Designing a nanobody against a DUF465 domain-containing protein

The target is a DUF465 domain-containing protein from Acidobacteriota: MIKLSEEQVKEILYKENPEFKQLKDKHASFEARLQELLKKSRLSNEEELELHEIKKQKLILKDKMYQMIREYRETHKSE

The starting nanobody, numbered sequentially along its chain: QVQLQESGGGLVQAGGSLRLSCTVSGRIPRRSDLGWFRQAAGKGREFVAAMDVNIPLTYHTDSVKGRFTISKDSAKNTMYLQMNSLKPEDTAVYYCAHNRLYTDDFSEELFSNWGQGTQVTVSS

Here is the predicted structure of the unmutated complex.
Amino acid sequence: MIKLSEEQVKEILYKENPEFKQLKDKHASFEARLQELLKKSRLSNEEELELHEIKKQKLILKDKMYQMIREYRETHKSE
Amino acid sequence: QVQLQESGGGLVQAGGSLRLSCTVSGRIPRRSDLGWFRQAAGKGREFVAAMDVNIPLTYHTDSVKGRFTISKDSAKNTMYLQMNSLKPEDTAVYYCAHNRLYTDDFSEELFSNWGQGTQVTVSS
Repeated sequence: MIKLSEEQVKEILYKENPEFKQLKDKHASFEARLQELLKKSRLSNEEELELHEIKKQKLILKDKMYQMIREYRETHKSE
Repeated sequence: QVQLQESGGGLVQAGGSLRLSCTVSGRIPRRSDLGWFRQAAGKGREFVAAMDVNIPLTYHTDSVKGRFTISKDSAKNTMYLQMNSLKPEDTAVYYCAHNRLYTDDFSEELFSNWGQGTQVTVSS
């Protein structure tokens, strides 16, 4: 029985599952915006709220992607 | 430099509760995370829960959701892990750790500044 690594499953899902691809692309977009905000020496109140929301959304996306990875690994263990 | 010290471990009956403390000394960057990990005998260290240092945002691994709650008391510079409905499989050495990368990757290799650990033993 060959176990797929988390990284191998991420690559497979990104190529083959449109929902996973959308989640990963959205997470990357939030990461890019987060890094943009973190480069500023001072954030406005609106930018502070945006930073908080970005971190929250990234965790939601990560949790959903991780669930999909676990499900994929479970369905591909029984060979 | 951030230094961490856990306390509050001990022996408890299954179904019981325990609260772990992680006292933080030194200056914690505003944009960082604190977390709890645990290591059962003969196993690797696994992620339990994390919190953002500055904003009210927490994350718990699936096996402890609804039973464990991470929190902080900023006046005492202390993070807590409230553990309810304890099971024998929660038996482990519990560690607190600091991650200044401000990432949502909670892999142990991305955390730094570890405490020495506190033993939690849940008897059946």

All structures and binding effects described here are computed, not measured.

1. In the starting nanobody, Arg31 of CDR1 lies against target Leu38 and Leu51 and forms a salt bridge with Glu48. Ile55 of CDR2 rests on target His52, and Leu101 of CDR3 has no lasting contact. What does Arg31Tyr + Ile55Trp + Leu101Ile do? Result: The predicted effect is positive, and this design becomes the parent, the one that further swaps build on. Tyr31 keeps both leucine contacts while packing against and hydrogen-bonding to Glu48. Trp55 spans target Glu48 and His52, and Ile101 stays clear. The aromatic rings probably cover this partly hydrophobic surface better, though their contributions cannot be separated.

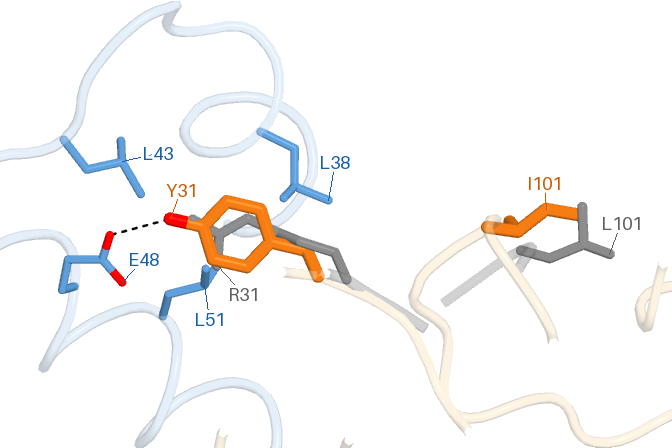
Arg31Tyr + Leu101Ile beside target Leu38, Leu43, Glu48 and Leu51, with old side chains gray, new ones orange and target residues blue. In every panel, a dashed line is a polar contact in that particular model; the description keeps to bonds found in a majority of the models.

2. The parent's Trp55 covers target Glu48 and His52, and its Tyr59 meets Leu59, Lys62 and Asp63. Its Asp104 bonds to target His27, Lys58 and Lys62. How does Trp55Leu + Tyr59Lys + Asp104Glu fare? Result: It is predicted to diminish binding sharply, and the parent stays. No reliable bound structure emerges. Glutamate keeps the charge, so its extra length or the loss of either ring may be responsible.

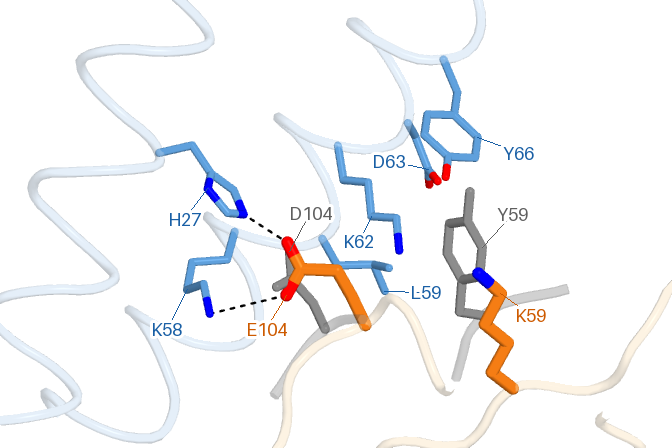
Asp104Glu + Tyr59Lys near target His27, Lys58, Leu59, Lys62 and Asp63.

3. In CDR2, Asn54 grazes target Glu48 and Leu57 lies along His52, Lys55 and Lys56. Asp105 of CDR3 just reaches target Lys62. What follows from Asn54Leu + Leu57Ile + Asp105His? Result: The swaps are predicted to be helpful, and this design is the new parent. All three new side chains touch the target only lightly. However, binder Trp55 gains a hydrogen bond to target His52, and both it and binder Asp52 now press against Lys55. Binder Tyr59 loses target Lys62 and Asp63, while binder Asp62 is no longer near the like-charged Asp63. The benefit may be indirect, through better seating of CDR2.

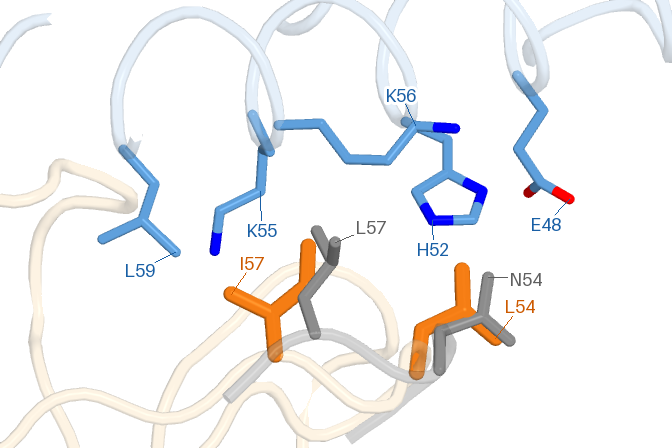
Leu57Ile + Asn54Leu near target Glu48, His52, Lys55, Lys56 and Leu59.

4. The parent's Arg30 forms a salt bridge with target Glu48, while its Ile57 and Thr58 only skim the surface near Leu59. What is the effect of Arg30Phe + Ile57Val + Thr58Ala? Result: The predicted effect is strongly negative, and the parent is kept. The model cannot place this design with confidence. Phenylalanine cannot pair with a carboxylate, which makes the lost bridge a plausible cause.

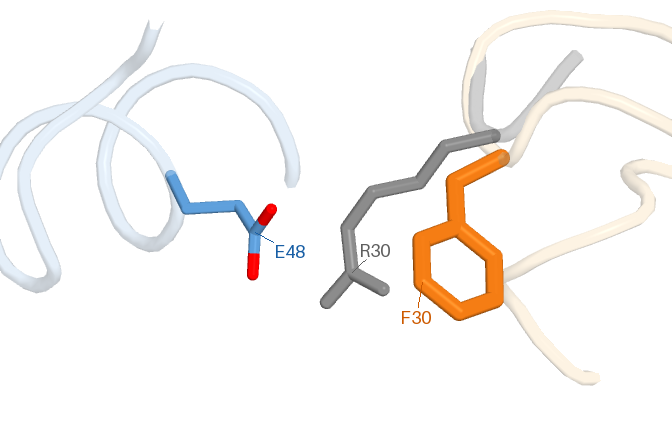
Arg30Phe overlaid on the parent's pose beside target Glu48.

5. Binder Tyr102 packs against target Leu38, Leu51 and Lys55, hydrogen-bonds to Lys55, and makes a backbone hydrogen bond with Gln35. Binder Thr103 hydrogen-bonds to target Glu31, and Tyr59 rests on Leu59. How does Tyr59Pro + Tyr102Leu + Thr103Gln compare? Result: It is predicted to be very harmful and is dropped. Its binding position is uncertain. Leucine lacks tyrosine's broad face and hydroxyl, and proline may distort the backbone.

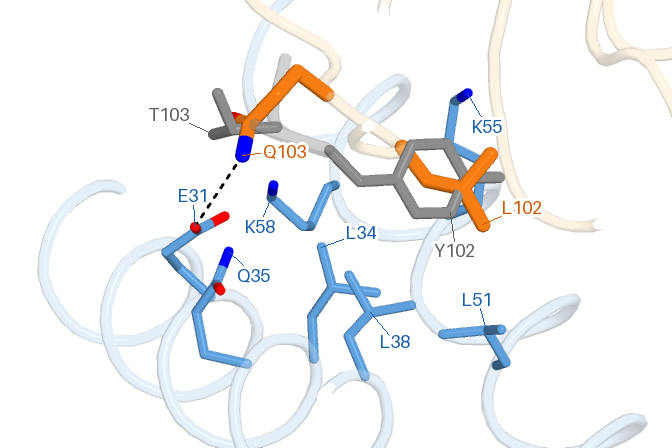
Tyr102Leu + Thr103Gln among target Glu31, Gln35, Leu38, Leu51 and Lys55.

6. The parent's Tyr31 covers target Leu38, Leu43 and Leu51 and bonds to Glu48. Its Thr103 bonds to target Glu31, and Phe106 brushes Lys62. What happens with Tyr31Ser + Thr103Pro + Phe106Ile? Result: Predicted binding falls steeply, so the parent stands. No dependable complex is found. Serine is probably too short to cover the leucines, and proline removes the hydroxyl available to Glu31.

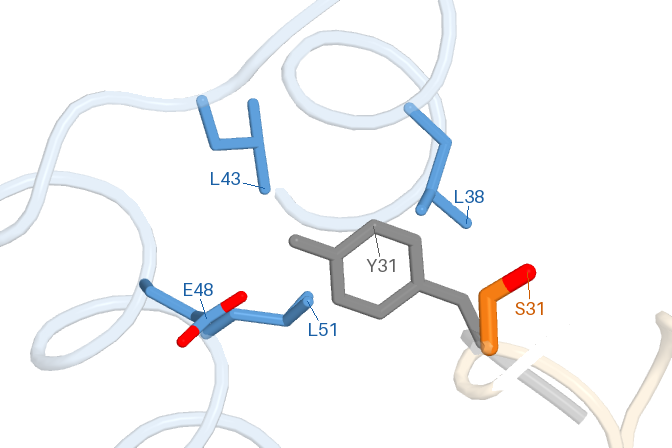
Tyr31Ser overlaid on the parent's pose with target Leu38, Leu43, Glu48 and Leu51.

7. Binder Tyr31 sits on that same leucine patch, while Ile101 and Phe106 lightly touch target Gln35 and Lys62, respectively. What does Tyr31Ile + Ile101Thr + Phe106Tyr change? Result: The predicted effect is strongly negative, leaving the parent in place. Ile31 holds only target Leu51, and binder Asp52 loses its salt bridge to Lys55. Thr101 grazes target Leu38 and Tyr106 gains Leu59, evidently without compensating. Hydrophobicity alone seems insufficient at position 31.

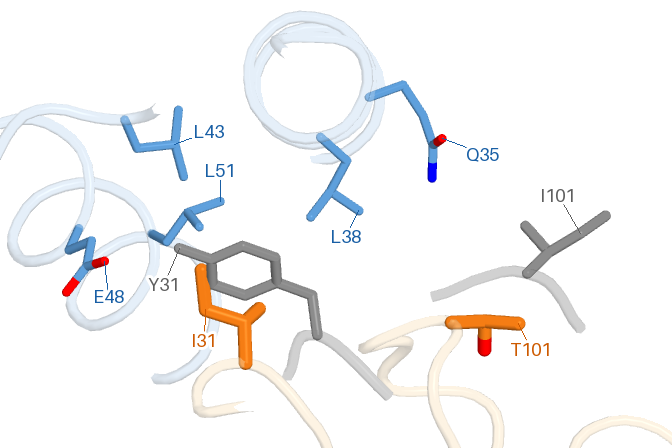
Tyr31Ile + Ile101Thr near target Gln35, Leu38, Leu43, Glu48 and Leu51.

8. Asp33 of CDR1 pairs with target Lys55, whereas binder Ile57 and Phe106 make only glancing contacts. What should Asp33Gln + Ile57Val + Phe106Trp do? Result: It is predicted to diminish binding greatly and is set aside. The design has no convincing docked position. Neutral glutamine cannot replace the charge that meets Lys55, a likely but unisolated cause.

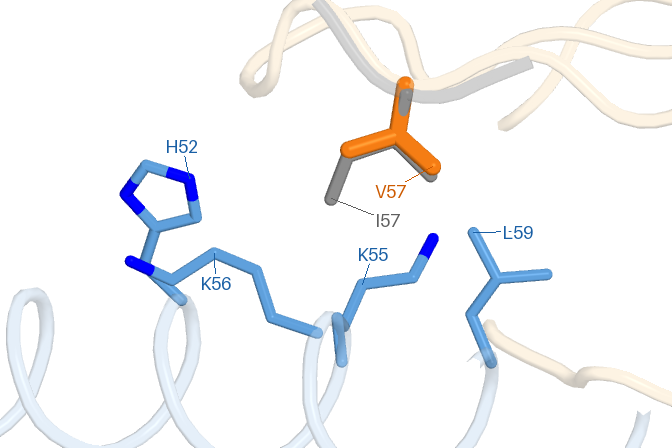
Ile57Val overlaid on the parent's pose near target His52, Lys55, Lys56 and Leu59.

9. The parent's Trp55 packs against target Leu51, His52 and Lys55 and hydrogen-bonds to His52, flanked by the lightly touching Leu54 and Ile57. How does Leu54Asn + Trp55Ile + Ile57Leu, which restores the starting CDR2, perform? Result: It is predicted to be very harmful, and the parent remains. Ile55 retains only packing on His52, Asn54 has no steady contact, and binder Tyr102 loses its hydrogen bond to target Lys55. Leu57 packs more closely, against target Lys55, Lys56 and Leu59, but this apparently cannot replace the large indole ring.

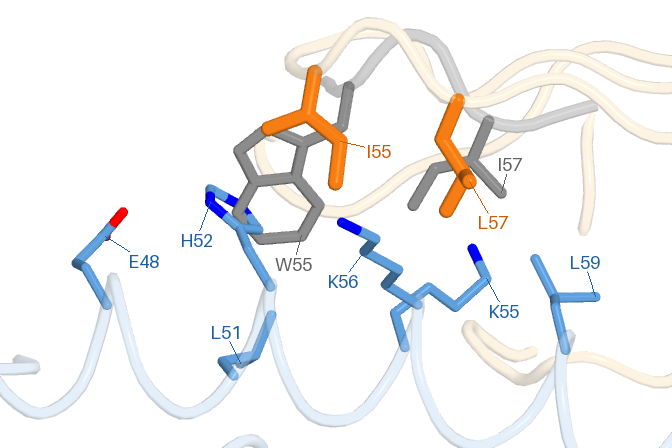
Trp55Ile + Ile57Leu near target Leu51, His52, Lys55, Lys56 and Leu59.

10. Binder Tyr59 meets target Leu59, Tyr102 spans Leu38, Leu51 and Lys55, and Thr103 bonds to Glu31. What comes of Tyr59Leu + Tyr102Leu + Thr103Arg? Result: The predicted effect is again strongly negative, and the parent is retained. The bound arrangement is unresolved. Arginine could in principle pair with Glu31, but it is bulky and might be repelled by nearby target lysines. Designs 5 and 10 share Tyr102Leu, which casts suspicion on it, although both also alter positions 59 and 103.

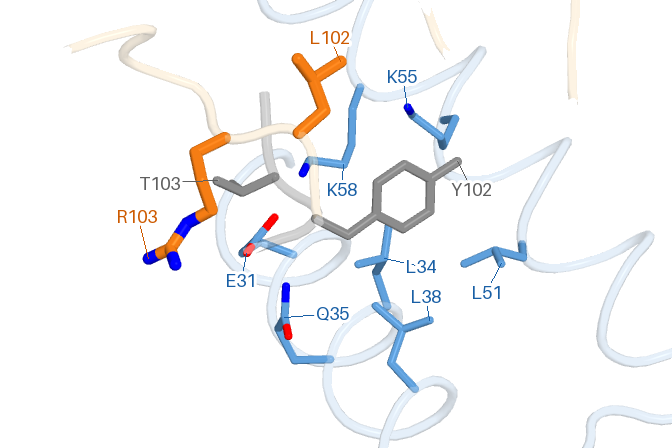
Tyr102Leu + Thr103Arg overlaid on the parent's pose among target Glu31, Gln35, Leu38, Leu51, Lys55 and Lys58.

11. Binder Trp55 lies on target Leu51, His52 and Lys55, with Ile57 skimming the surface beside it, and His105 grazes Lys62. What about Trp55Ile + Ile57Leu + His105Asp? Result: These swaps are predicted to diminish binding markedly and are discarded. Ile55 touches His52 and Lys55 but lacks Leu51 and the hydrogen bond. Leu57 packs on Lys55, and Asp105 remains marginal. Binder Tyr102 also loses its backbone bond to target Gln35. As in design 9, the pattern suggests that tryptophan helps seat the neighboring loops.

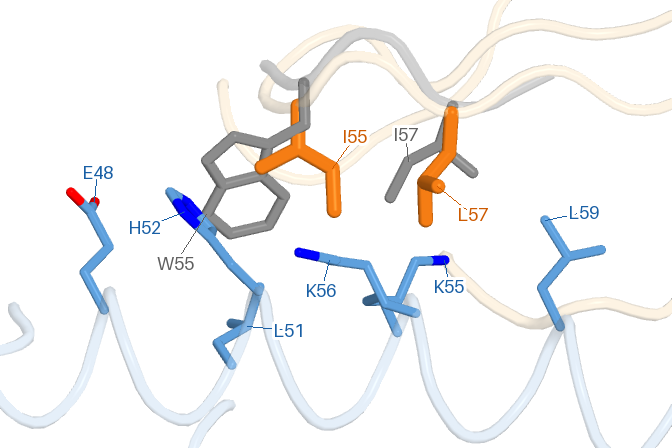
Trp55Ile + Ile57Leu beside target Glu48, Leu51, His52, Lys55 and Lys56.

12. The parent's Asp104 forms a salt bridge with target Lys58, a hydrogen bond with His27 and a backbone hydrogen bond with Lys62, despite lying near acidic Glu31. Its Tyr31 covers the leucine patch, and Thr58 brushes target Leu59. How does Tyr31Gly + Thr58Leu + Asp104His fare? Result: It is predicted to be very harmful, so the parent carries on. No trustworthy pose is obtained. Glycine has no side chain and histidine no negative charge, so both ends of the interface probably suffer.

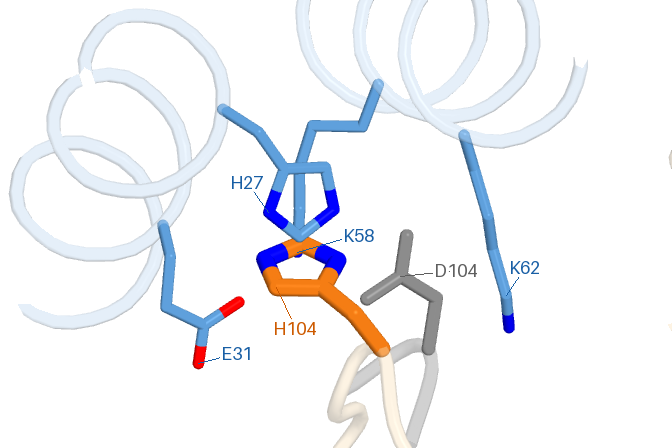
Asp104His overlaid on the parent's pose with target His27, Glu31, Lys58 and Lys62.

13. Binder Asp104 sits among target His27, Lys58 and Lys62, while Ile57 and Ile101 make faint contacts. What does Ile57Thr + Ile101Tyr + Asp104Lys do? Result: Predicted binding drops sharply, and the parent is unchanged. The model settles on no clear complex. A lysine facing two target lysines would likely turn attraction into repulsion.

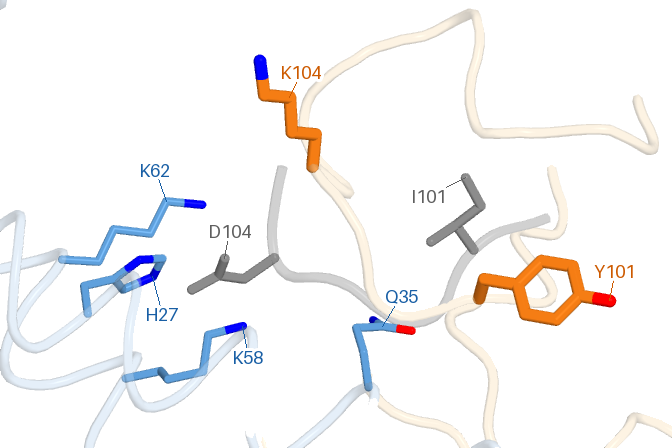
Asp104Lys + Ile101Tyr overlaid on the parent's pose near target His27, Gln35, Lys58 and Lys62.

14. The parent's Arg30 and Tyr31 both engage target Glu48, and its Thr103 bonds to Glu31. What is the effect of Arg30Ser + Tyr31Leu + Thr103Ser? Result: The predicted effect is strongly negative, and the design is not kept. Its placement is unreliable. Serine preserves a hydroxyl at 103, so the likelier problem is losing both the charge and the hydroxyl that served Glu48.

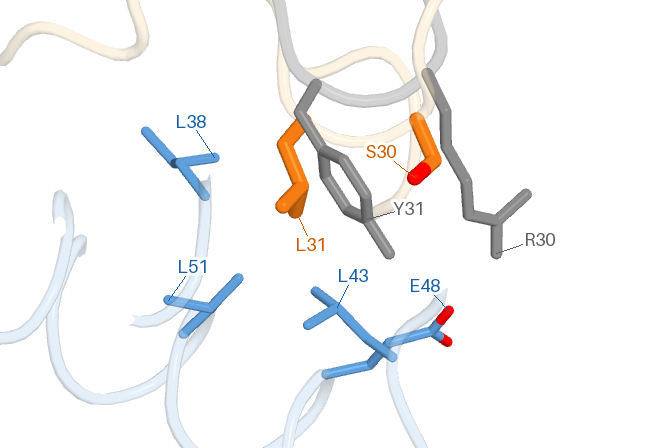
Tyr31Leu + Arg30Ser beside target Leu38, Leu43, Glu48 and Leu51.

15. Binder Tyr31 hydrogen-bonds to target Glu48, Asp52 pairs with Lys55, and Ile57 skims that same lysine. How does Tyr31Phe + Asp52Lys + Ile57Val compare? Result: It is predicted to diminish binding severely, and the parent holds. No credible bound structure is produced. Phenylalanine keeps the ring without the hydroxyl, but the accompanying charge reversal beside Lys55 could explain the loss by itself.

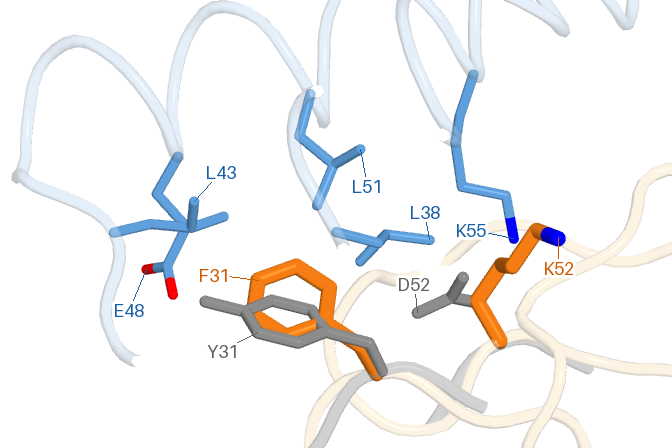
Tyr31Phe + Asp52Lys overlaid on the parent's pose with target Leu38, Glu48, Leu51 and Lys55.

16. Binder Arg30 and Asp33 form salt bridges with target Glu48 and Lys55, respectively, and Leu54 grazes Glu48. What follows from Arg30Pro + Asp33Arg + Leu54Gly? Result: It is predicted to be very harmful, and the parent is kept. The binding mode is left uncertain. Neither bridge can form, and Arg33 would probably repel Lys55.

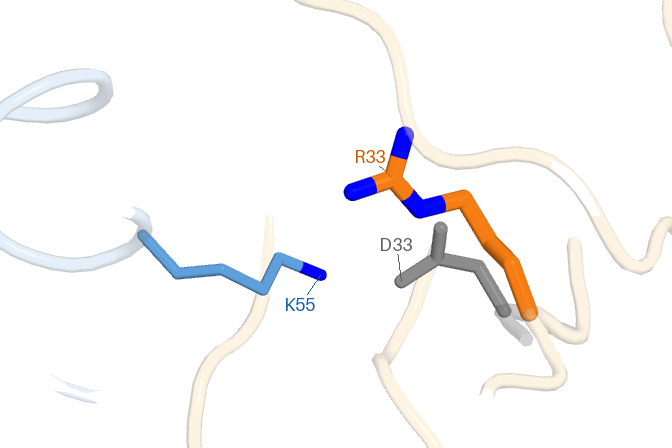
Asp33Arg overlaid on the parent's pose beside target Lys55.

The best overall is design 3, which carries Arg31Tyr + Asn54Leu + Ile55Trp + Leu57Ile + Leu101Ile + Asp105His. It is predicted to bind far better than the starting nanobody, with moderate confidence in the modelled interface.

Its sequence is: QVQLQESGGGLVQAGGSLRLSCTVSGRIPRYSDLGWFRQAAGKGREFVAAMDVLWPITYHTDSVKGRFTISKDSAKNTMYLQMNSLKPEDTAVYYCAHNRIYTDHFSEELFSNWGQGTQVTVSS

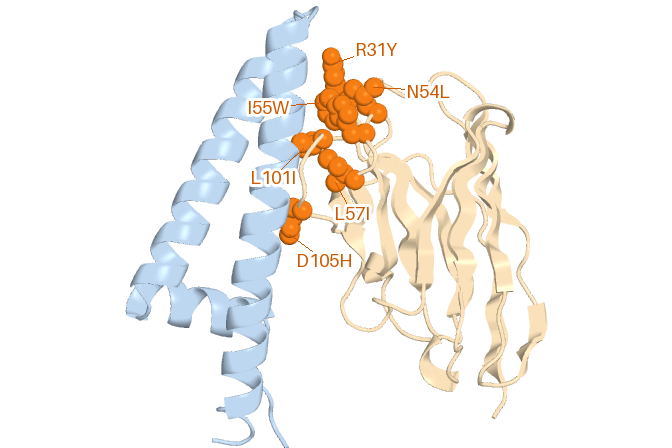
The final complex, with the target pale blue, the nanobody pale orange and side chains that differ from the start as orange spheres.

The predictions favor large aromatic side chains that can also hydrogen-bond: binder Tyr31 over target Leu38, Leu43, Glu48 and Leu51, Trp55 over Leu51, His52 and Lys55, and Tyr102 over Leu38, Leu51 and Lys55. Around these they favor complementary charges, with binder Arg30 facing target Glu48, Asp33 and Asp52 facing Lys55, and Asp104 facing Lys58. Binder Thr103 adds a hydroxyl for target Glu31, and Tyr59 covers Leu59. Framework Asp62 pairs with target Arg70 but was never varied.

Leu54, Ile57 and His105 are favored as a set, despite their light contacts. The predictions disfavor smaller or aliphatic replacements for the central aromatics, removal of the salt-bridging charges, and positive residues opposite the target's lysines. Because every design changes several positions, these preferences are inferred from combinations of swaps.